The target was acyl carrier protein, with the sequence: MSSELAKSTREDIEEKVKKIVLEHISKDVEKFSSSSKLSEYGADSLDAVEIIMAAEEEFGIEIPDEDAQKMETVEQIAEYISNKKNNN

The starting design was a 93-residue minibinder: SAEDDQVVDEAAADFEGVSEEIVQDLKEAAKKHSASKVFRKYKVTDKDQEKLLKLTRKYRVARRKSRRAKRRALKRLLRELIKAILKALRANQ

Co-folded model of the target and the binder:
């Protein structure tokens, strides 16, 4: 029950994060996956800040700069958000 | 948000030449945190993009502080974005 619910929530988080990121990448979109590094698909420093802000607003959380700069993929961002929401 | 839309209208009111299309683009950018799309659409210069990146980072910090700080930082960012758009439009005409 709780494990299945957590998995369902995790998949929803990842899908929403991927949707946000897809609005900011500019090349090789059809090859892009949750494990792809955003900077390798055309996301510059402004895109990165905007992706984090959109995620913060979408999920109602705050992501400190030191955590934000460590996350390079949809998978990492979604895992961070999932862990943040599950602990609270 | 309606508050963010009001800030866009307030920022745009200080300038001449801000079309309805630009206003709508700015409202969408504020809603989706997507100034980068505006940069690409209006071909904002790399120099202006760097300045706007610094202001975007300040906005991110300010919006965690208070509603008043958020509003103030957003207005400053939008005013500089409008200046950059109008400059780019003039240069491309």
């Amino acid at each position: 029950m709780s494990s299945e619910l957590a998995k369902s929530t995790r998949e929803d988080i990842e899908e929403k994060v991927k949707k946000i990121v897809l609005e900011h990448i500019s090349k090789d979109v059809e090859k892009f996956s949750s494990s792809s590094k955003l900077s390798e698909y055309g996301a510059d420093s402004l895109d990165a800040v905007e992706i984090i802000m959109a995620a913060e607003e979408e999920f109602g959380i705050e992501i400190p700069d030191e955590d934000a700069q460590k996350m390079e993929t949809v998978e990492q961002i979604a895992e961070y958000i999932s862990n943040k929401k599950n602990n609270n | 948000s309606a508050e963010d839309d009001q800030v866009v209208d307030e920022a745009a009111a200080d300038f001449e030449g801000v079309s309805e299309e630009i206003v709508q683009d700015l409202k969408e950018a504020a809603k989706k945190h997507s100034a980068s799309k505006v940069f690409r659409k209006y071909k904002v210069t790399d120099k202006d993009q760097e300045k706007l990146l610094k202001l975007t980072r300040k906005y991110r910090v300010a919006r965690r502080k208070s509603r008043r700080a958020k509003r103030r930082a957003l207005k400053r960012l939008l005013r500089e974005l409008i200046k950059a758009i109008l400059k780019a439009l003039r240069a491309n005409q």

The site on the target was largely helical and strongly acidic. Its nonpolar Leu46 and Met53 lay among the carboxylates of Glu23, Asp44, Asp47, Glu50, Glu56, Glu57, Glu62 and Asp65. The binder faced this surface mainly with helices 3 and 4 and the loop leading into helix 3.

All structures and outcomes here were computed by a structure prediction model, not measured, and real binding may differ. Each swap was made in the working design, the best variant up to that point, and judged against it.

The first swap, K37N, made predicted binding much weaker. Lys37, in binder helix 3, had formed a salt bridge with the target's Glu23. Asparagine is shorter and uncharged, so it probably could not replace that pairing, and the model found no reliable placement for the binder.

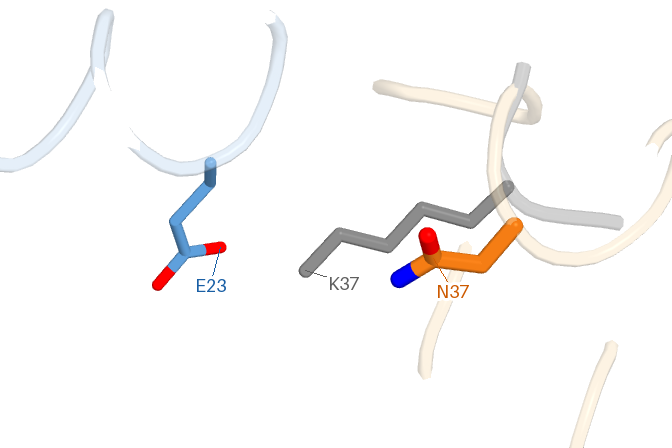
K37N laid onto the earlier design's pose near target Glu23, with the old side chain in gray, the new one in orange and the target's residues in blue. Each close-up shows one of several predicted models, with close polar atoms joined by dashes; the description keeps to bonds found in a majority of the models.

With H33K, the design ranked far lower. From the binder's loop, His33 had rested against target Met53 and Ala54 and hydrogen-bonded to Glu57. Lysine offered a charge suited to the site, yet the bound arrangement became uncertain, suggesting that a flexible chain was a poor substitute for the compact ring.

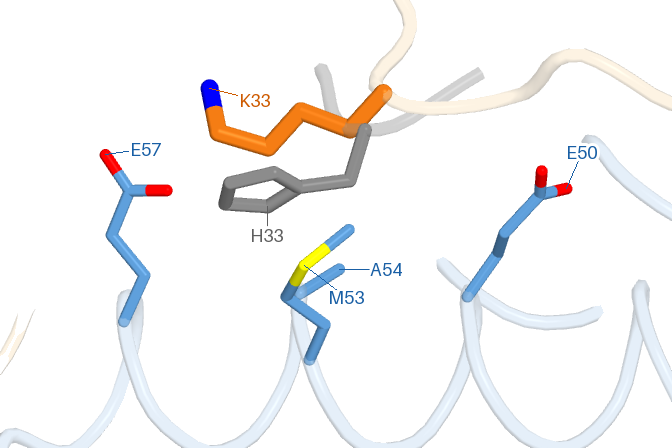
H33K beside target Glu50, Met53, Ala54 and Glu57.

Computed binding went down sharply with R63N. Arg63, in binder helix 4, had bridged to target Glu56 and Glu57 while lying against Met53 and hydrogen-bonding to its backbone. Asparagine has neither the reach nor the charge for that combination, and no dependable complex emerged.

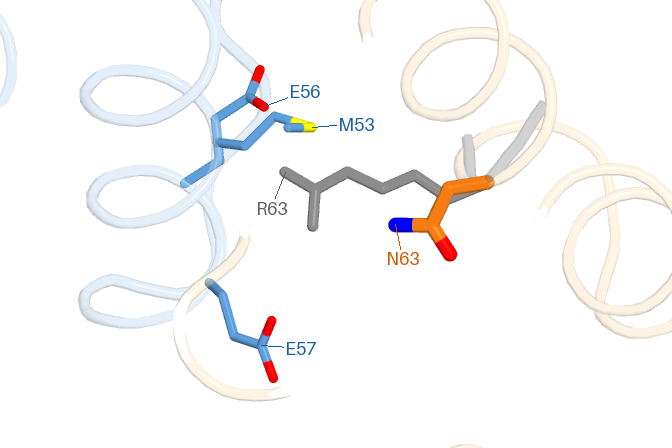
R63N overlaid on the earlier pose, with target Met53, Glu56 and Glu57.

The R60P design scored far below the working design. The binder's Arg60 had touched target Met53, paired with Glu56 and Asp65, and donated a hydrogen bond to the backbone of Ile63. Proline removes those polar groups and may also have distorted helix 4; the model could no longer place the binder with confidence.

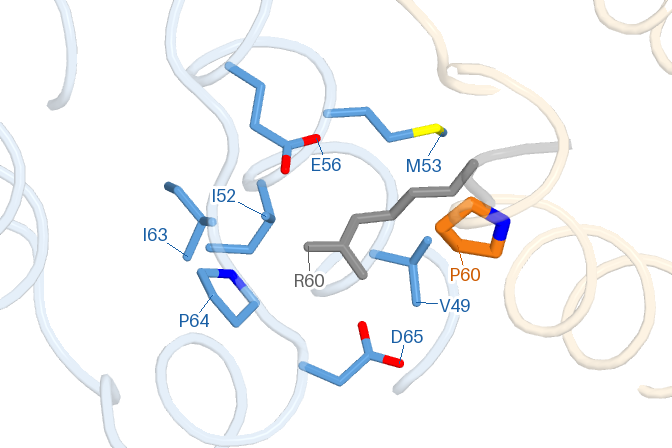
R60P overlaid on the earlier pose, with target residues including Met53, Glu56, Ile63 and Asp65.

Next came K32S, for which predicted binding was much weaker. Lys32, at the end of binder helix 2, had shared target Glu23 with the binder's Lys37. A short, neutral serine cannot form that salt bridge, which may explain why the docking became doubtful.

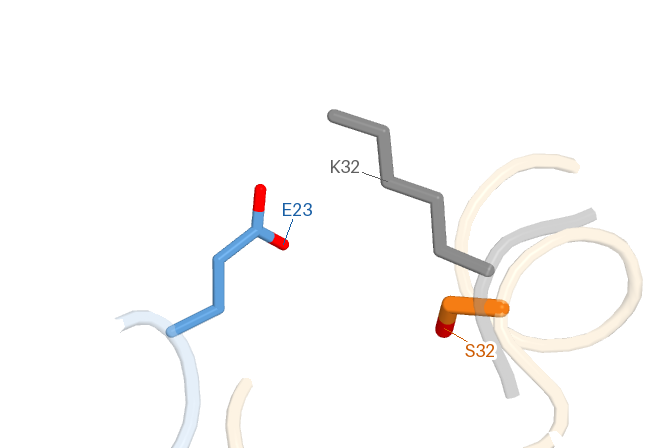
K32S overlaid on the earlier pose, near target Glu23.

S36V ranked far lower. In binder helix 3, Ser36 had sat against target Leu46 and hydrogen-bonded to Asp47 and Glu50. Valine, branched and lacking a hydroxyl, was probably ill suited to these close carboxylates, although no trustworthy complex was available to confirm this.

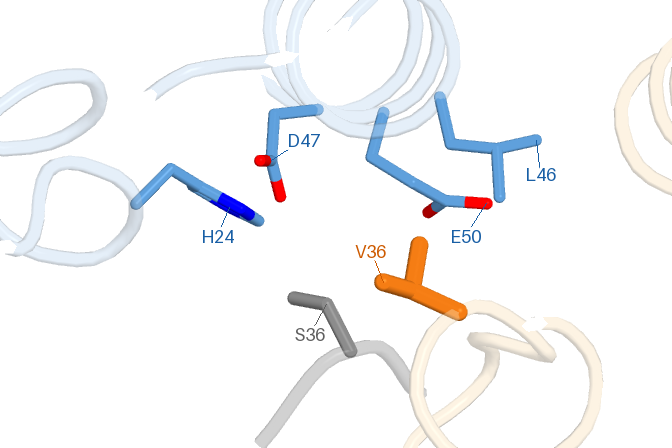
S36V among target His24, Leu46, Asp47 and Glu50.

The swap R63Q sent computed binding steeply down. Glutamine reaches farther than asparagine, but it too left the binding mode unresolved. Together, the two amides suggested that pairing with target Glu56 and Glu57 called for arginine's charge, its full length, or both.

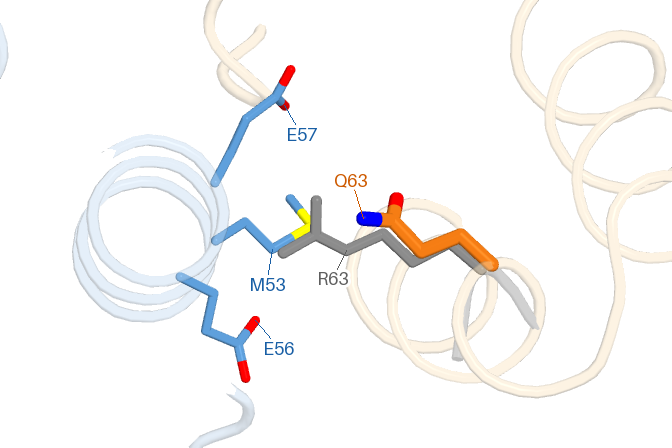
R63Q overlaid on the earlier pose, with target Met53, Glu56 and Glu57.

With R60N, the design scored far below the working design and had no well-defined bound position. Asparagine retains the backbone NH that proline lacks, though it is also a poor helix former. Both swaps removed the charge facing target Glu56 and Asp65, a plausible common cause.

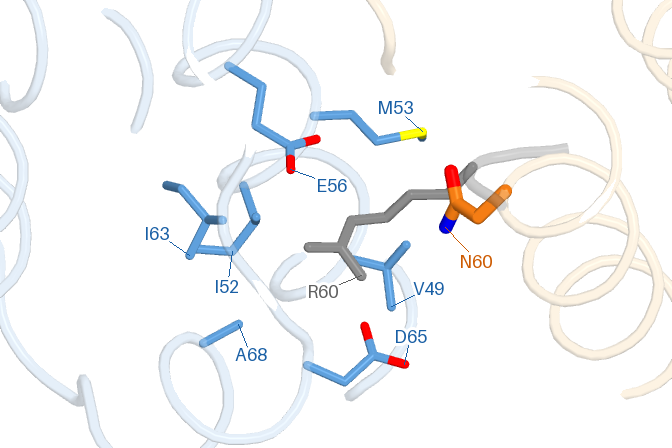
R60N overlaid on the earlier pose, with target residues including Met53, Glu56, Ile63 and Asp65.

Predicted binding was also much weaker after H33N. Asparagine can hydrogen-bond as histidine does, but it offers less surface to target Met53 and Ala54. Lost packing was a reasonable explanation, though the binder's placement was too uncertain to inspect.

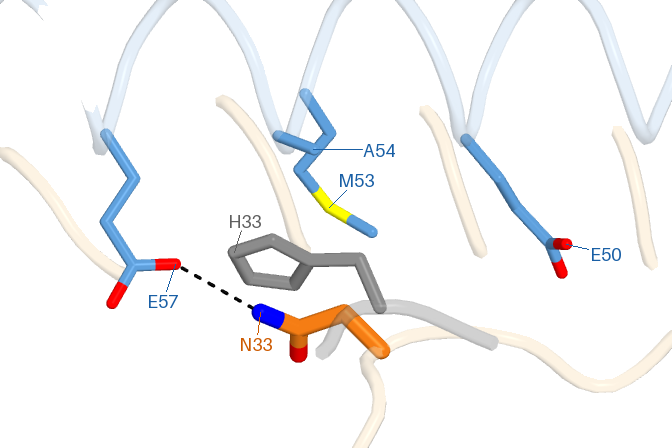
H33N beside target Glu50, Met53, Ala54 and Glu57.

S34T made predicted binding much stronger, and this variant became the working design. Ser34, in the binder's loop, had only grazed target His24 and Glu50, whereas threonine settled against His24. The binder's His33 also gained contact with target Glu50, and its Ser36 gained a hydrogen bond to target His24. The added methyl group may have filled a small gap and steadied the loop.

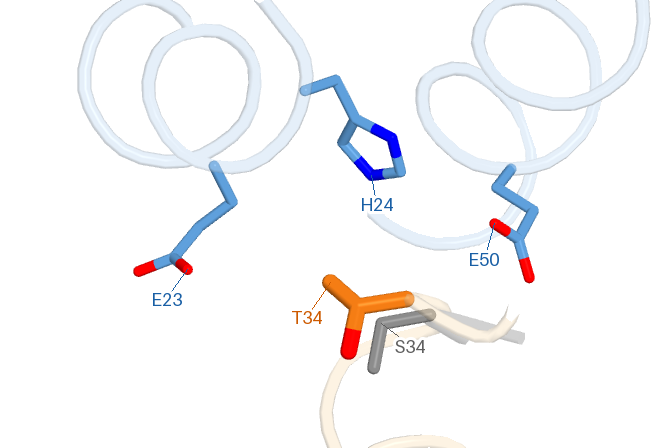
S34T with target Glu23, His24 and Glu50.

On this new background, R60L ranked lower. Leucine preserved the contact with target Met53, and the binder's Arg57 now met target Val49. However, the salt bridges to target Glu56 and Asp65 and the hydrogen bond to the Ile63 backbone disappeared. Nonpolar contact apparently supplied only part of what arginine had contributed.

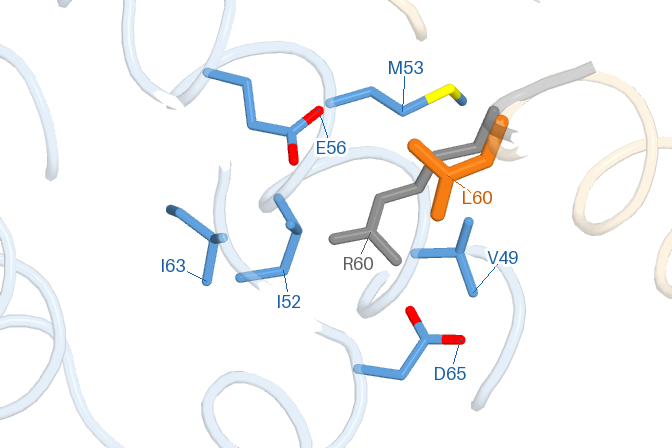
R60L with target Val49, Ile52, Met53, Glu56, Ile63 and Asp65.

Computed binding went up with Q49R, which was carried forward. Gln49, in binder helix 4, had scarcely reached target Asp44. Arginine formed salt bridges with Asp44 and Asp47 and lay along Leu46, matching a charged tip and a nonpolar stem to a mixed patch of the target. The binder's Arg40 gained contact with target Ser26 and a hydrogen bond to the His24 backbone. These gains seemingly outweighed the loss of hydrogen bonds from the binder's Ser36 side chain to target His24 and Glu50.

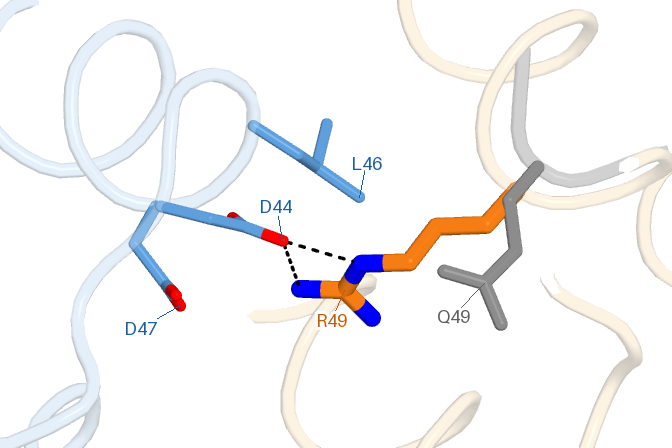
Q49R with target Asp44, Leu46 and Asp47.

The F39M design scored above the working design and replaced it. At this position in binder helix 3, both side chains leaned on target Leu46. Meanwhile, the binder's Thr34 lost its contact with target His24, and its Arg40 lost the hydrogen bond to that residue's backbone. Flexible methionine may have fitted Leu46 more comfortably, but the contacts did not explain the gain.

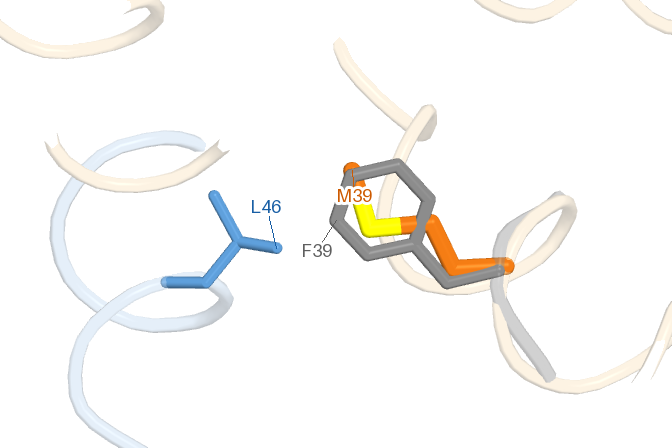
F39M next to target Leu46.

After S36Q, predicted binding was weaker. Glutamine kept the contact with target Leu46 and the backbone hydrogen bond to Glu50, but its side chain bonded to Asp44 and merely touched Asp47. Nearby, binder Lys32 paired with target Glu23, and binder Thr34 shifted from Glu23 to His24. The binder's Arg40 and Arg49 lost their packing against target Ser26 and Leu46, respectively, suggesting that the larger residue disturbed its neighbors.

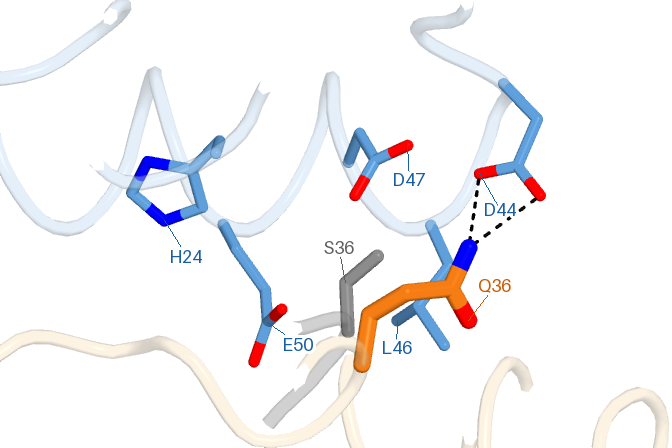
S36Q among target His24, Asp44, Leu46, Asp47 and Glu50.

S36H, at the same position, ranked far lower. Histidine met target His24 and hydrogen-bonded to Glu50 and the Glu23 backbone, giving up serine's contacts with Leu46 and Asp47. Binder Thr34 lost target Glu23, while binder Arg40 lost target Ser26 and Gly42. Taken with valine and glutamine, this pointed to a position best served by a small hydroxyl-bearing side chain.

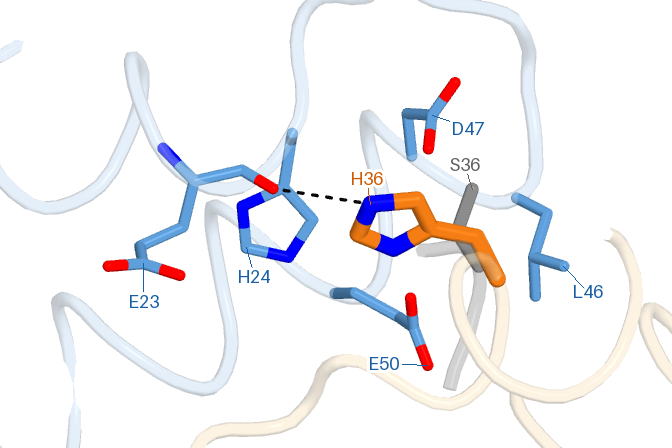
S36H among target Glu23, His24, Leu46, Asp47 and Glu50.

H33M left computed binding essentially unchanged, so histidine stayed. Methionine kept the backbone hydrogen bond to target His24 and the packing against Glu50, Met53 and Ala54, and it touched Glu57 without hydrogen-bonding to it. The binder's Arg63 lost its links to target Met53 and Glu56. Good packing at position 33 may have offset those losses, although the contacts alone did not settle the matter.

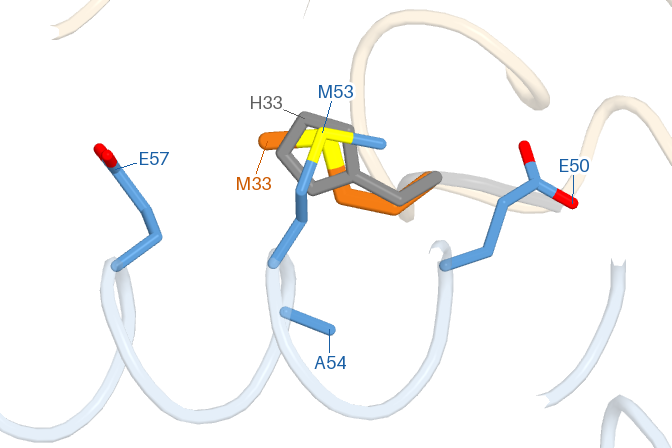
H33M beside target Glu50, Met53, Ala54 and Glu57.

The best design overall combined S34T, Q49R and F39M. It ranked far higher than the start, and its interface was predicted with confidence. Its sequence was: SAEDDQVVDEAAADFEGVSEEIVQDLKEAAKKHTASKVMRKYKVTDKDREKLLKLTRKYRVARRKSRRAKRRALKRLLRELIKAILKALRANQ

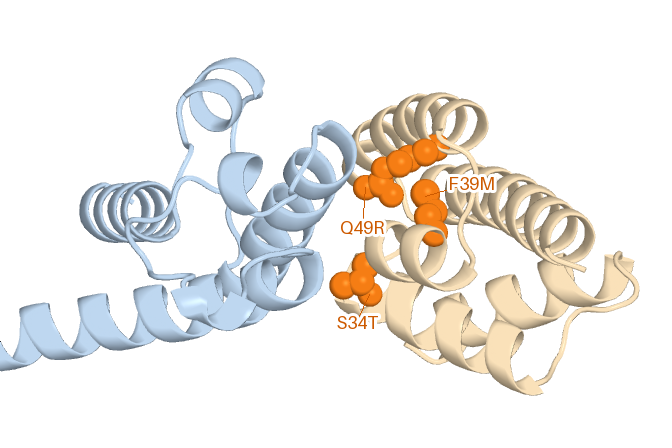
The whole final complex, with the target in pale blue, the binder in pale orange and the side chains that differ from the start as orange spheres.

Against this target, the predictions favored a binder that covered Leu46 and Met53 while reaching the surrounding carboxylates with long, positive side chains. Binder Met39, Leu53 and Thr56 covered target Leu46, and binder His33 and Tyr59 covered target Met53. Among the binder's charges, Lys37 paired with target Glu23, Arg40 and Arg49 served the acidic patch around target Asp47, and Arg60, Arg63 and Arg64 served that around target Glu56. Binder Lys32 mattered in the starting design, although its salt bridge was absent from the final interface.

Around the binder's loop and helix 3, fit appeared to count as well: the predictions preferred threonine at 34, serine at 36, methionine at 39, and histidine or methionine at 33. They argued against shorter, neutral replacements at 32, 37, 60 and 63, against lysine or asparagine at 33, and against bulkier residues at 36, even those able to form new hydrogen bonds.